Substitutions in an antibody Fv against SirA

The target is SirA, the sporulation inhibitor of replication protein from Bacilli.

Target sequence: MRIYSIFHIKKQYQSFVFGRERQLLEMVTTKEPALESSVSKQLSYLCEPIEGRMVQGVLYEHLKKSFPTIQWVNEYMKFEHQFKGGLKIKVCTYHLEAICEGSRMLDLDLFHSLSQMNDSFIAFNAEDSECGWLKPIKHASY

Starting heavy and light variable domains, each numbered sequentially: VH: QVQLQESGPGLVAPSQSLSITCTVSGFSLTSNDVNWVRQPPGKGLEWLGMINSYGSAYYNSALKSRLSISKDNSKSQVFLKMNSLHTDDTARYYCARLYRFVMDYWGQGTTVTVSS VL: DIVLTQSPASLSASVGETVTITCRASGNDPEFAAWYQQKQGKSPQLLVYYTDVLADGVPSRFSGSGSGTQYSLKINSLQPDDFGSYYCQHGPPTTTFGGGTKLEIK

This is the structural model for those sequences.
Amino acid sequence: MRIYSIFHIKKQYQSFVFGRERQLLEMVTTKEPALESSVSKQLSYLCEPIEGRMVQGVLYEHLKKSFPTIQWVNEYMKFEHQFKGGLKIKVCTYHLEAICEGSRMLDLDLFHSLSQMNDSFIAFNAEDSECGWLKPIKHASY
Amino acid sequence: QVQLQESGPGLVAPSQSLSITCTVSGFSLTSNDVNWVRQPPGKGLEWLGMINSYGSAYYNSALKSRLSISKDNSKSQVFLKMNSLHTDDTARYYCARLYRFVMDYWGQGTTVTVSS
Amino acid sequence: DIVLTQSPASLSASVGETVTITCRASGNDPEFAAWYQQKQGKSPQLLVYYTDVLADGVPSRFSGSGSGTQYSLKINSLQPDDFGSYYCQHGPPTTTFGGGTKLEIK
């Protein structure tokens, strides 16, 4: 089971975050309750709020061809496929929580769908301390 | 526990190159980012650049053509190189760990004097 | 590039006084600042990050505040050990420092 937190970085800060993705990861995985308010402020500074209905609509339209079962369960939009497995999406104020249970194809389907919306989505897997932009960033590193 | 220490040449002639080594302990360069900052005598702090945990380097745009930052993860060392030195490059040079977008641990700094 | 203007550039105060140092950004809307203290002859040390969060080991007589383009560092009940220079840094982008404020004890 793979759990992602997916953020929409504001366009004007995309090049600043590029190369500093670990700094954002460390900030969003902060476990100290005393810092929760401060982290929320920084997220509102760097990130666009997630437009939940628009994101859910795009995911539905892109994924309905590939997933025969689509339903709502406990705040999650669920996509199920006999062979790929299950994909669950919860919309939060500044991120999407995505749970992939099964094939890596679930992750690819999700990331492709979101990347069609915008070039500024970044996904974090906090359990594995990994991160990646869903679409290649055009700014050169180095 | 967390420590950074700079080692540099002290005195360098104009037009030559500067090389400074930052040796770190108490954290891994594969999971942390490091900044370079300088301070001319009696003046403020100037950010020079950084190298991230993946080995990509980023530079102050005004100095980019003269700067190179690299690292050796196995030796816990970060390297700063600056070419074509001028006398106004005389400064104390620091390395600092970047954490949550701020510099939480700094080295002691090493003074570099650019003079004939 | 964003320019950070600190004021005052220098300040003399007595032990026990309260002082305020300000930092103004030339650009739009950073929602946090960081503050560093540099005692004479020493390296900078982080005091405050995320505008109002004290770094570990920093006395509660230090406090940060501000929003938008205006940020402040306040030092209550000034101690002799507070002598030195203070630098702001706004984030993101976190590549610019203020010009500094030198705090001298009367």
């Amino acid at each position: 089971m793979r759990i992602y937190s997916i953020f929409h970085i504001k366009k004007q800060y995309q090049s600043f975050v590029f190369g500093r993705e670990r700094q954002l990861l460390e900030m969003v995985t902060t476990k100290e309750p005393a810092l929760e308010s401060s982290v929320s402020k920084q997220l509102s500074y760097l990130c666009e709020p997630i437009e939940g209905r628009m994101v859910q609509g795009v995911l539905y339209e892109h994924l309905k061809k590939s997933f025969p079962t689509i339903q709502w369960v406990n705040e999650y939009m669920k996509f199920e496929h006999q062979f790929k497995g299950g994909l669950k999406i919860k919309v939060c104020t500044y991120h999407l929580e995505a749970i992939c249970e099964g094939s890596r194809m679930l992750d690819l389907d999700l990331f492709h769908s979101l990347s069609q919306m915008n070039d500024s989505f970044i996904a974090f897997n906090a359990e594995d301390s990994e991160c990646g932009w869903l679409k290649p960033i055009k700014h050169a590193s180095y | 526990q967390v420590q950074l220490q700079e080692s540099g040449p002290g005195l360098v002639a104009p037009s030559q190159s500067l090389s400074i080594t930052c040796t770190v302990s108490g954290f891994s360069l594969t999971s942390n980012d490091v900044n370079w900052v300088r301070q001319p005598p009696g003046k403020g702090l100037e950010w020079l650049g950084m190298i991230n945990s993946y080995g990509s380097a980023y530079y102050n745009s005004a100095l980019k053509s003269r700067l190179s930052i690299s690292k050796d993860n196995s030796k816990s060392q970060v390297f700063l190189k600056m070419n074509s030195l001028h006398t106004d490059d005389t400064a104390r040079y620091y390395c600092a760990r970047l954490y949550r977008f701020v510099m939480d641990y700094w080295g002691q700094g090493t003074t570099v004097t650019v003079s004939s | 590039d964003i320019v950070l203007t600190q004021s005052p550039a220098s300040l003399s105060a007595s032990v026990g006084e309260t002082v305020t140092i300000t930092c103004r950004a030339s650009g739009n809307d950073p929602e946090f600042a960081a503050w560093y203290q540099q005692k004479q002859g020493k390296s900078p040390q982080l005091l405050v990050y995320y505008t109002d969060v004290l770094a570990d080991g920093v006395p509660s007589r230090f406090s940060g505040s501000g929003s938008g383009t205006q940020y402040s560092l306040k030092i209550n009940s000034l101690q002799p050990d507070d002598f030195g220079s203070y630098y702001c840094q706004h984030g993101p982008p976190t590549t610019t420092f203020g010009g500094g404020t030198k705090l001298e004890i009367k």

None of these antibodies was made or assayed, so every structure and binding effect described here is computed.

Step 1. Heavy L98→K and light P30→D together come out far behind the starting design in the prediction. In that design, which is the baseline, heavy L98 in CDR-H3 lies against target Q23 and hydrogen-bonds to it through the backbone, while light P30 in CDR-L1 rests on target Y45. The variant cannot be placed reliably, so its contacts are unknown. Both substitutions put a charge where a nonpolar side chain meets the target, and removing proline also loosens a loop. Either could be responsible, and neither is kept.

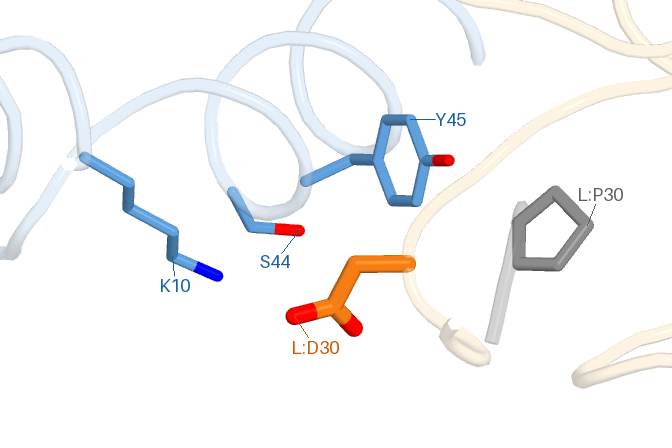
Light P30→D, with the variant laid onto the earlier design's pose near target K10, S44 and Y45; close-ups show the old side chain in gray, the new one in orange and target residues in blue. Throughout, dashed lines are the polar contacts of just the one model drawn; the text follows the consensus of the predictions, so the two can differ.

Step 2. With heavy D33→N, the prediction falls far behind the baseline. Heavy D33, in CDR-H1, forms a hydrogen bond with target Q23. Asparagine is nearly the same size and could also bond to a glutamine, yet no dependable binding arrangement emerges. The contacts do not explain so large a loss from so small a change. Aspartate stays.

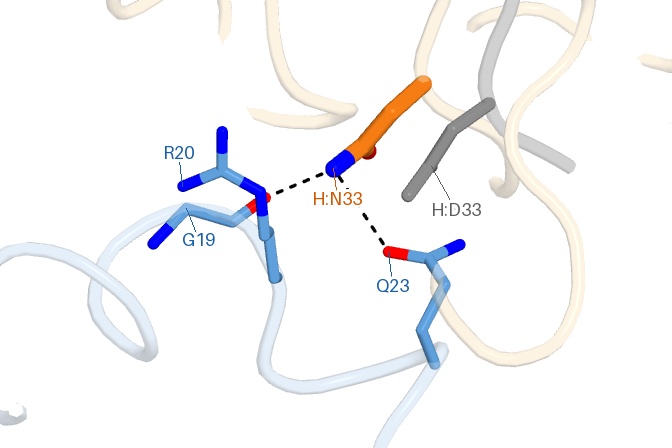
Heavy D33→N, with target G19, R20 and Q23.

Step 3. Pairing heavy N52→T with light D29→K leaves the design far behind in the prediction. Heavy N52, in CDR-H2, hydrogen-bonds to the backbone of target G19, whereas light D29 has no consistent contact with the target. The variant's placement is uncertain. Threonine is shorter and branches close to the backbone, so it may fail to reach G19, but the charge reversal in CDR-L1 cannot be ruled out as the cause. Both substitutions are dropped.

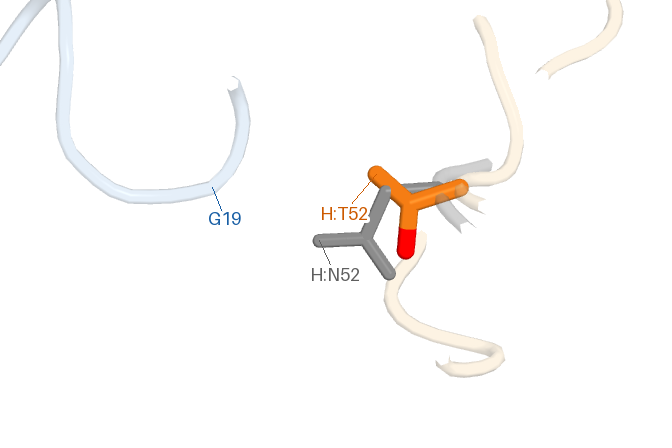
Heavy N52→T, with target G19.

Step 4. Light V53→F comes out far behind in the prediction. The valine, in CDR-L2, makes a nonpolar contact with L35 on a target helix. Phenylalanine keeps that character and adds bulk, but the model settles on no trustworthy complex. Without one, there is no telling whether the ring crowds the helix or the cause lies elsewhere. The starting design remains the baseline.

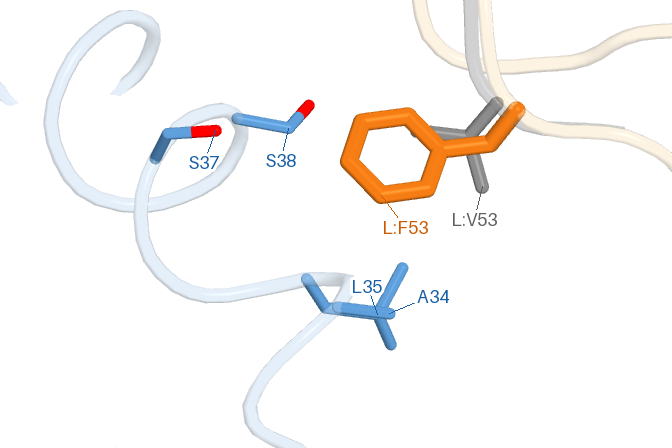
Light V53→F, with target A34, L35, S37 and S38.

Step 5. Heavy D33→Y and heavy S53→D bring the design out ahead in the prediction. In place of the aspartate's bond to target Q23, heavy Y33 lies along target G19, R20, R22 and Q23 and hydrogen-bonds to the backbone of G19, E21 and R22. In CDR-H2, heavy D53 turns the serine's hydrogen bond with target R22 into a salt bridge and also sits against that residue. Elsewhere, heavy L98 and Y99 lose their backbone bonds to target Q23, and heavy F101 loses touch with target M27. Broader coverage or the new charge pair could outweigh those losses, but this step cannot divide the credit. Both substitutions enter the baseline.

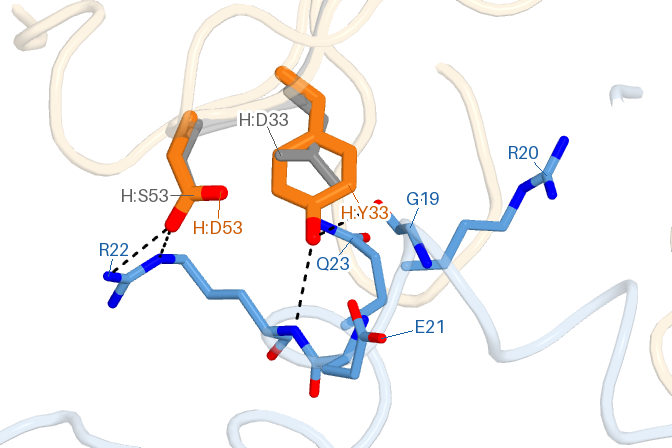
Heavy D33→Y and heavy S53→D, with target G19, R20, E21, R22 and Q23.

Step 6. The prediction puts heavy F101→N far behind the baseline. This CDR-H3 phenylalanine nestles among target F16, R20, Q23 and L24, and its backbone hydrogen-bonds to Q23. With asparagine, no credible binding position is found. A small polar amide is a poor replacement for a ring beside phenylalanine, leucine and the nonpolar stem of an arginine, so the likely cause is the loss of a hydrophobic anchor. Heavy F101 is retained.

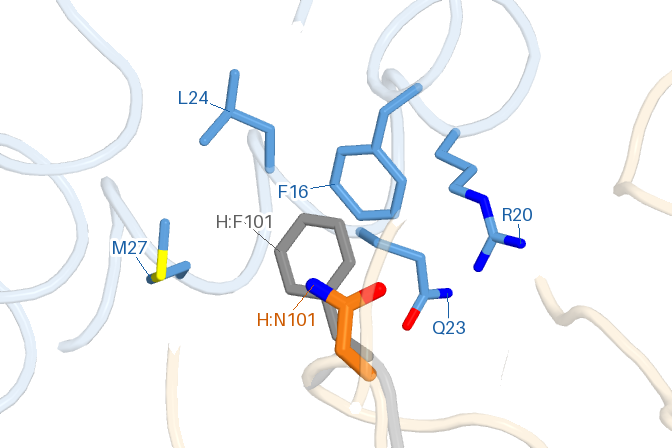
Heavy F101→N, with target F16, R20, Q23, L24 and M27.

Step 7. Light T51→E comes out far ahead in the prediction. The threonine, in CDR-L2, only grazes target Q42. The longer glutamate forms a salt bridge with target K41 and a hydrogen bond with target Y45. These residues are about a helical turn apart, so a single carboxylate can reach both, which probably accounts for much of the gain. Heavy L98 also recovers its backbone bond to target Q23, and heavy Y99 and R100 settle against target E26, although light E31 loses a backbone bond to target Q42. This design becomes the baseline.

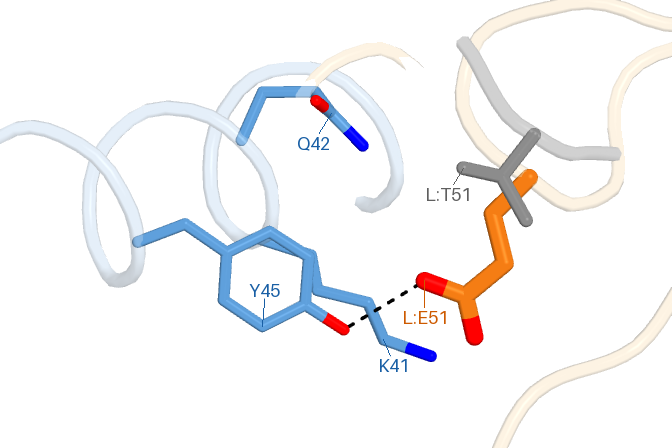
Light T51→E, with target K41, Q42 and Y45.

Step 8. Light V53→F, now on the updated baseline, comes out about level in the prediction. The ring keeps the contact with target L35 and extends it to A34. Light Y50 gains contacts with target L35 and Q42, and light E31 bonds to target Y13 instead of the L46 backbone, while heavy Y99 lets go of target E26. The ring can evidently fit, so the loss in step 4 may reflect a more fragile starting interface. The extra bulk brings no clear benefit, and valine stays.

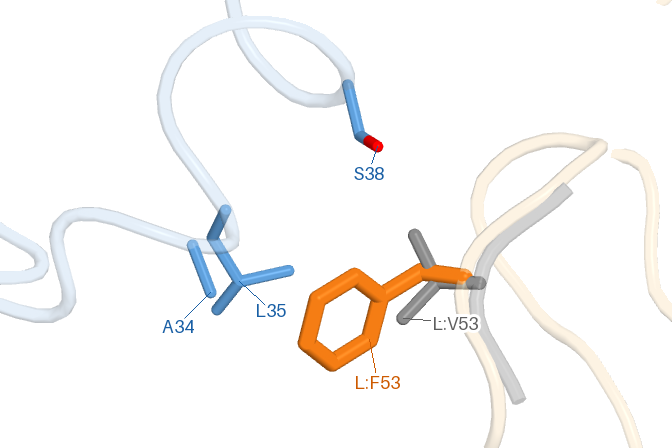
Light V53→F, with target A34, L35 and S38.

Step 9. Heavy Y58→W leaves the prediction essentially unchanged. The CDR-H2 tyrosine rests against target G19, and the larger tryptophan covers target F18 as well. Across the interface, light E31 loses its hydrogen bond to the backbone of target L46. This target loop appears to accept a larger ring without rewarding it, and the baseline keeps tyrosine.

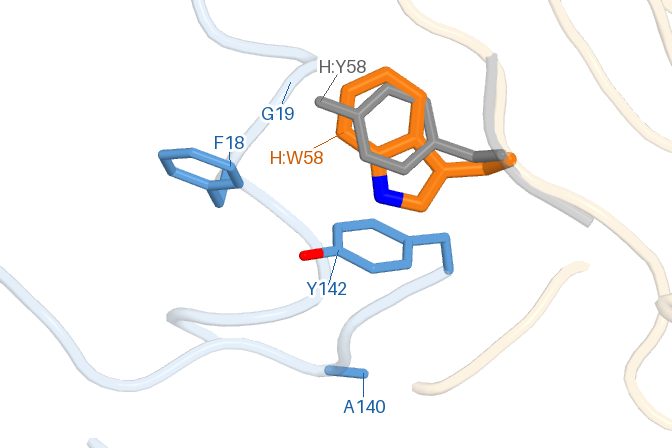
Heavy Y58→W, with target F18, G19, A140 and Y142.

Step 10. Light E31→L moves the design ahead in the prediction. The CDR-L1 glutamate lies against target Y45 and hydrogen-bonds to the backbone of L46. Leucine gives up that bond but fits against target Y13, Y45 and L46 together. Aromatic and aliphatic side chains make this a largely nonpolar patch, and leucine can probably cover it without the cost of stripping water from a charge. Light Y50 gains a backbone bond to target Q42, while light F32 loses contact with target L46. The substitution is carried into the baseline.

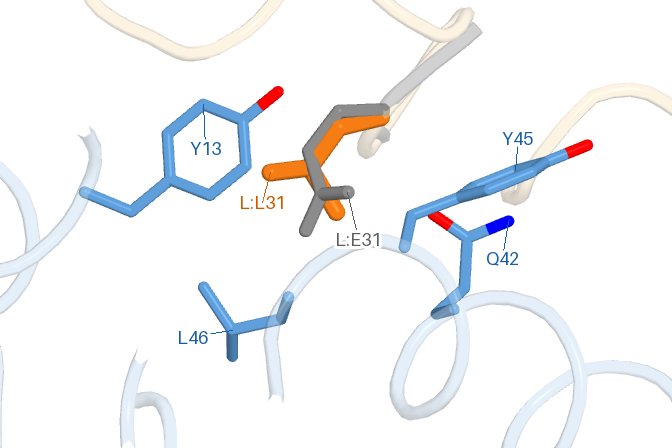
Light E31→L, with target Y13, Q42, Y45 and L46.

Step 11. On this baseline, light V53→F comes out neither ahead nor behind in the prediction. Phenylalanine again touches target A34 in addition to L35. Light Y50 also reaches target L35, and heavy Y58 meets target Y142. As in step 8, a wider contact area does not amount to stronger predicted binding, perhaps because valine already supplies the useful contact with L35. The baseline is unchanged.

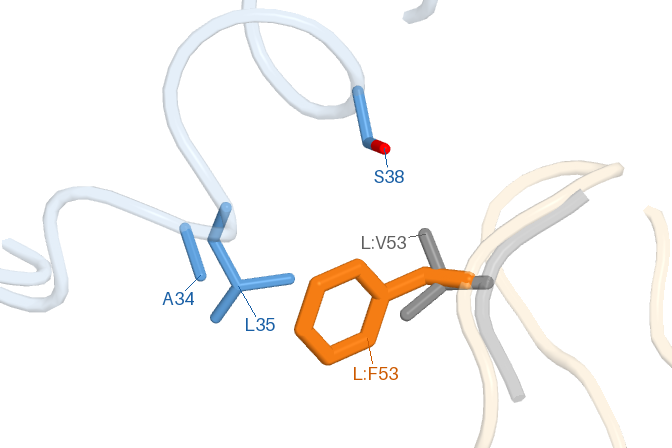
Light V53→F, with target A34, L35 and S38.

Step 12. Heavy S31→N with heavy Y58→L finishes roughly even with the baseline in the prediction. At heavy position 31, in CDR-H1, serine just brushes target R22, and asparagine does little more with R22 and E26. Heavy L58 gives up the tyrosine's contact with target G19 and only skims F18 and R20. Heavy K64 picks up target Y142, while heavy L98 loses its backbone bond to target Q23 and heavy Y99 and R100 leave target E26. Both substituted positions seem peripheral, although opposing effects could be cancelling. Neither substitution is adopted.

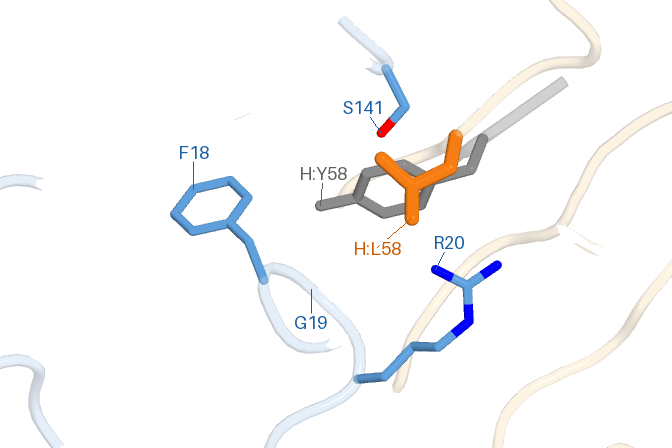
Heavy Y58→L, with target F18, G19, R20 and S141.

Step 13. For heavy Y33→S, the prediction is about level with the baseline. The tyrosine's backbone-directed bonds to target G19 and R22 disappear, along with its cover over G19, R20, R22 and Q23, and serine makes only a faint contact with Q23. Heavy L98, Y99 and R100 also shed contacts, while light E51 lies more closely against target K41. The contacts do not explain why so much can be lost at no clear cost. The result hints that heavy D53 supplied much of the gain in step 5, though the light chain has changed since then. Tyrosine remains.

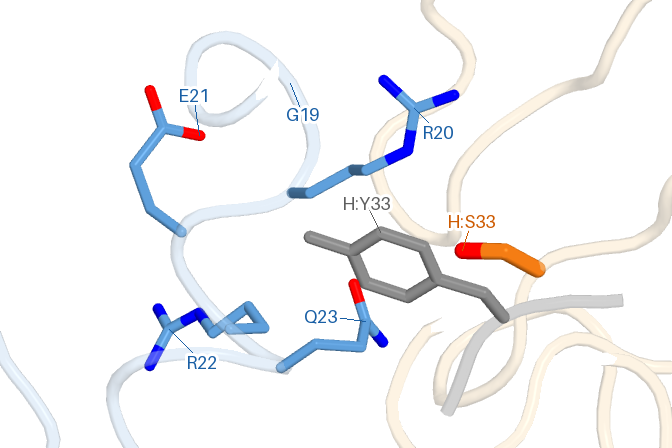
Heavy Y33→S, with target G19, R20, E21, R22 and Q23.

Step 14. Light F32→Q comes out behind in the prediction. The CDR-L1 phenylalanine spans target F16, M27 and Q42, with a backbone bond to Q42. Glutamine still touches Q42 and hydrogen-bonds to it, but leaves F16 and M27. Heavy S31, heavy Y33 and light P30 gain contacts, while heavy L98 and R100 lose some. A polar bond apparently cannot replace the ring's cover over those nonpolar residues, so phenylalanine is kept.

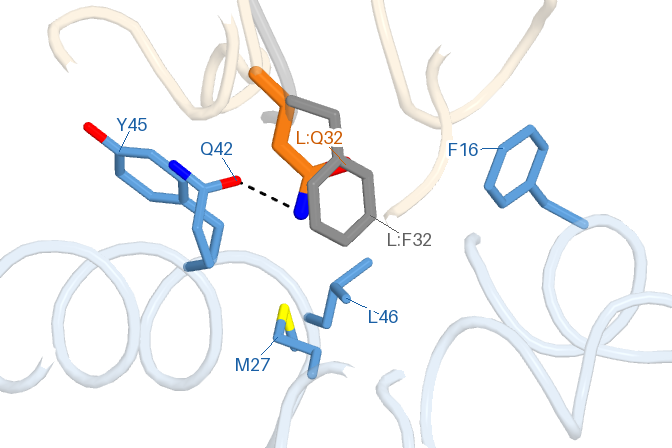
Light F32→Q, with target F16, M27, Q42, Y45 and L46.

The best design overall is the baseline set in step 10, carrying heavy D33→Y, heavy S53→D, light T51→E and light E31→L. It comes out far ahead of the starting design in the prediction, and its interface is modelled with confidence.

Final sequences: VH: QVQLQESGPGLVAPSQSLSITCTVSGFSLTSNYVNWVRQPPGKGLEWLGMINDYGSAYYNSALKSRLSISKDNSKSQVFLKMNSLHTDDTARYYCARLYRFVMDYWGQGTTVTVSS VL: DIVLTQSPASLSASVGETVTITCRASGNDPLFAAWYQQKQGKSPQLLVYYEDVLADGVPSRFSGSGSGTQYSLKINSLQPDDFGSYYCQHGPPTTTFGGGTKLEIK

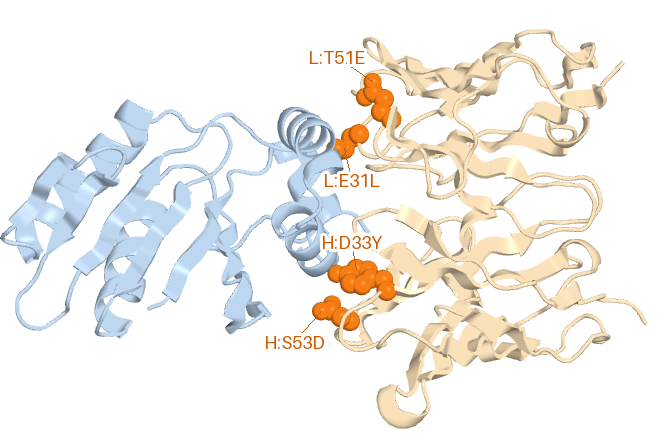
The whole final complex, with the target in pale blue, the binder in pale orange and side chains that differ from the start as orange spheres.

Against SirA, the predictions favor nonpolar side chains over the target's hydrophobic surface. Heavy F101 suits an aromatic ring among target F16, R20, L24 and M27, as does light F32 against target F16, M27 and Q42. Leucine at light 31 suits the patch of target Y13, Y45 and L46. Polar amides at heavy 101 or light 32, and glutamate at light 31, are best avoided.

The predictions also favor acidic side chains that reach the target's positive charges. The clearest case is light E51, which pairs with target K41 and bonds to Y45. Heavy D53 against target R22 probably helps too, though it is never tried alone. Heavy R100, which meets target T30 and E32, and light Y50, along target S38, V39 and Q42, also support the modelled interface but are never varied.

Heavy N52, heavy L98, light D29 and light P30 are safest left alone, since the paired substitutions involving them are strongly disfavored. Heavy 33 accepts tyrosine or serine in the improved design, although asparagine fares badly in the starting one. Extra bulk at light 53 or heavy 58 adds contacts with no predicted gain.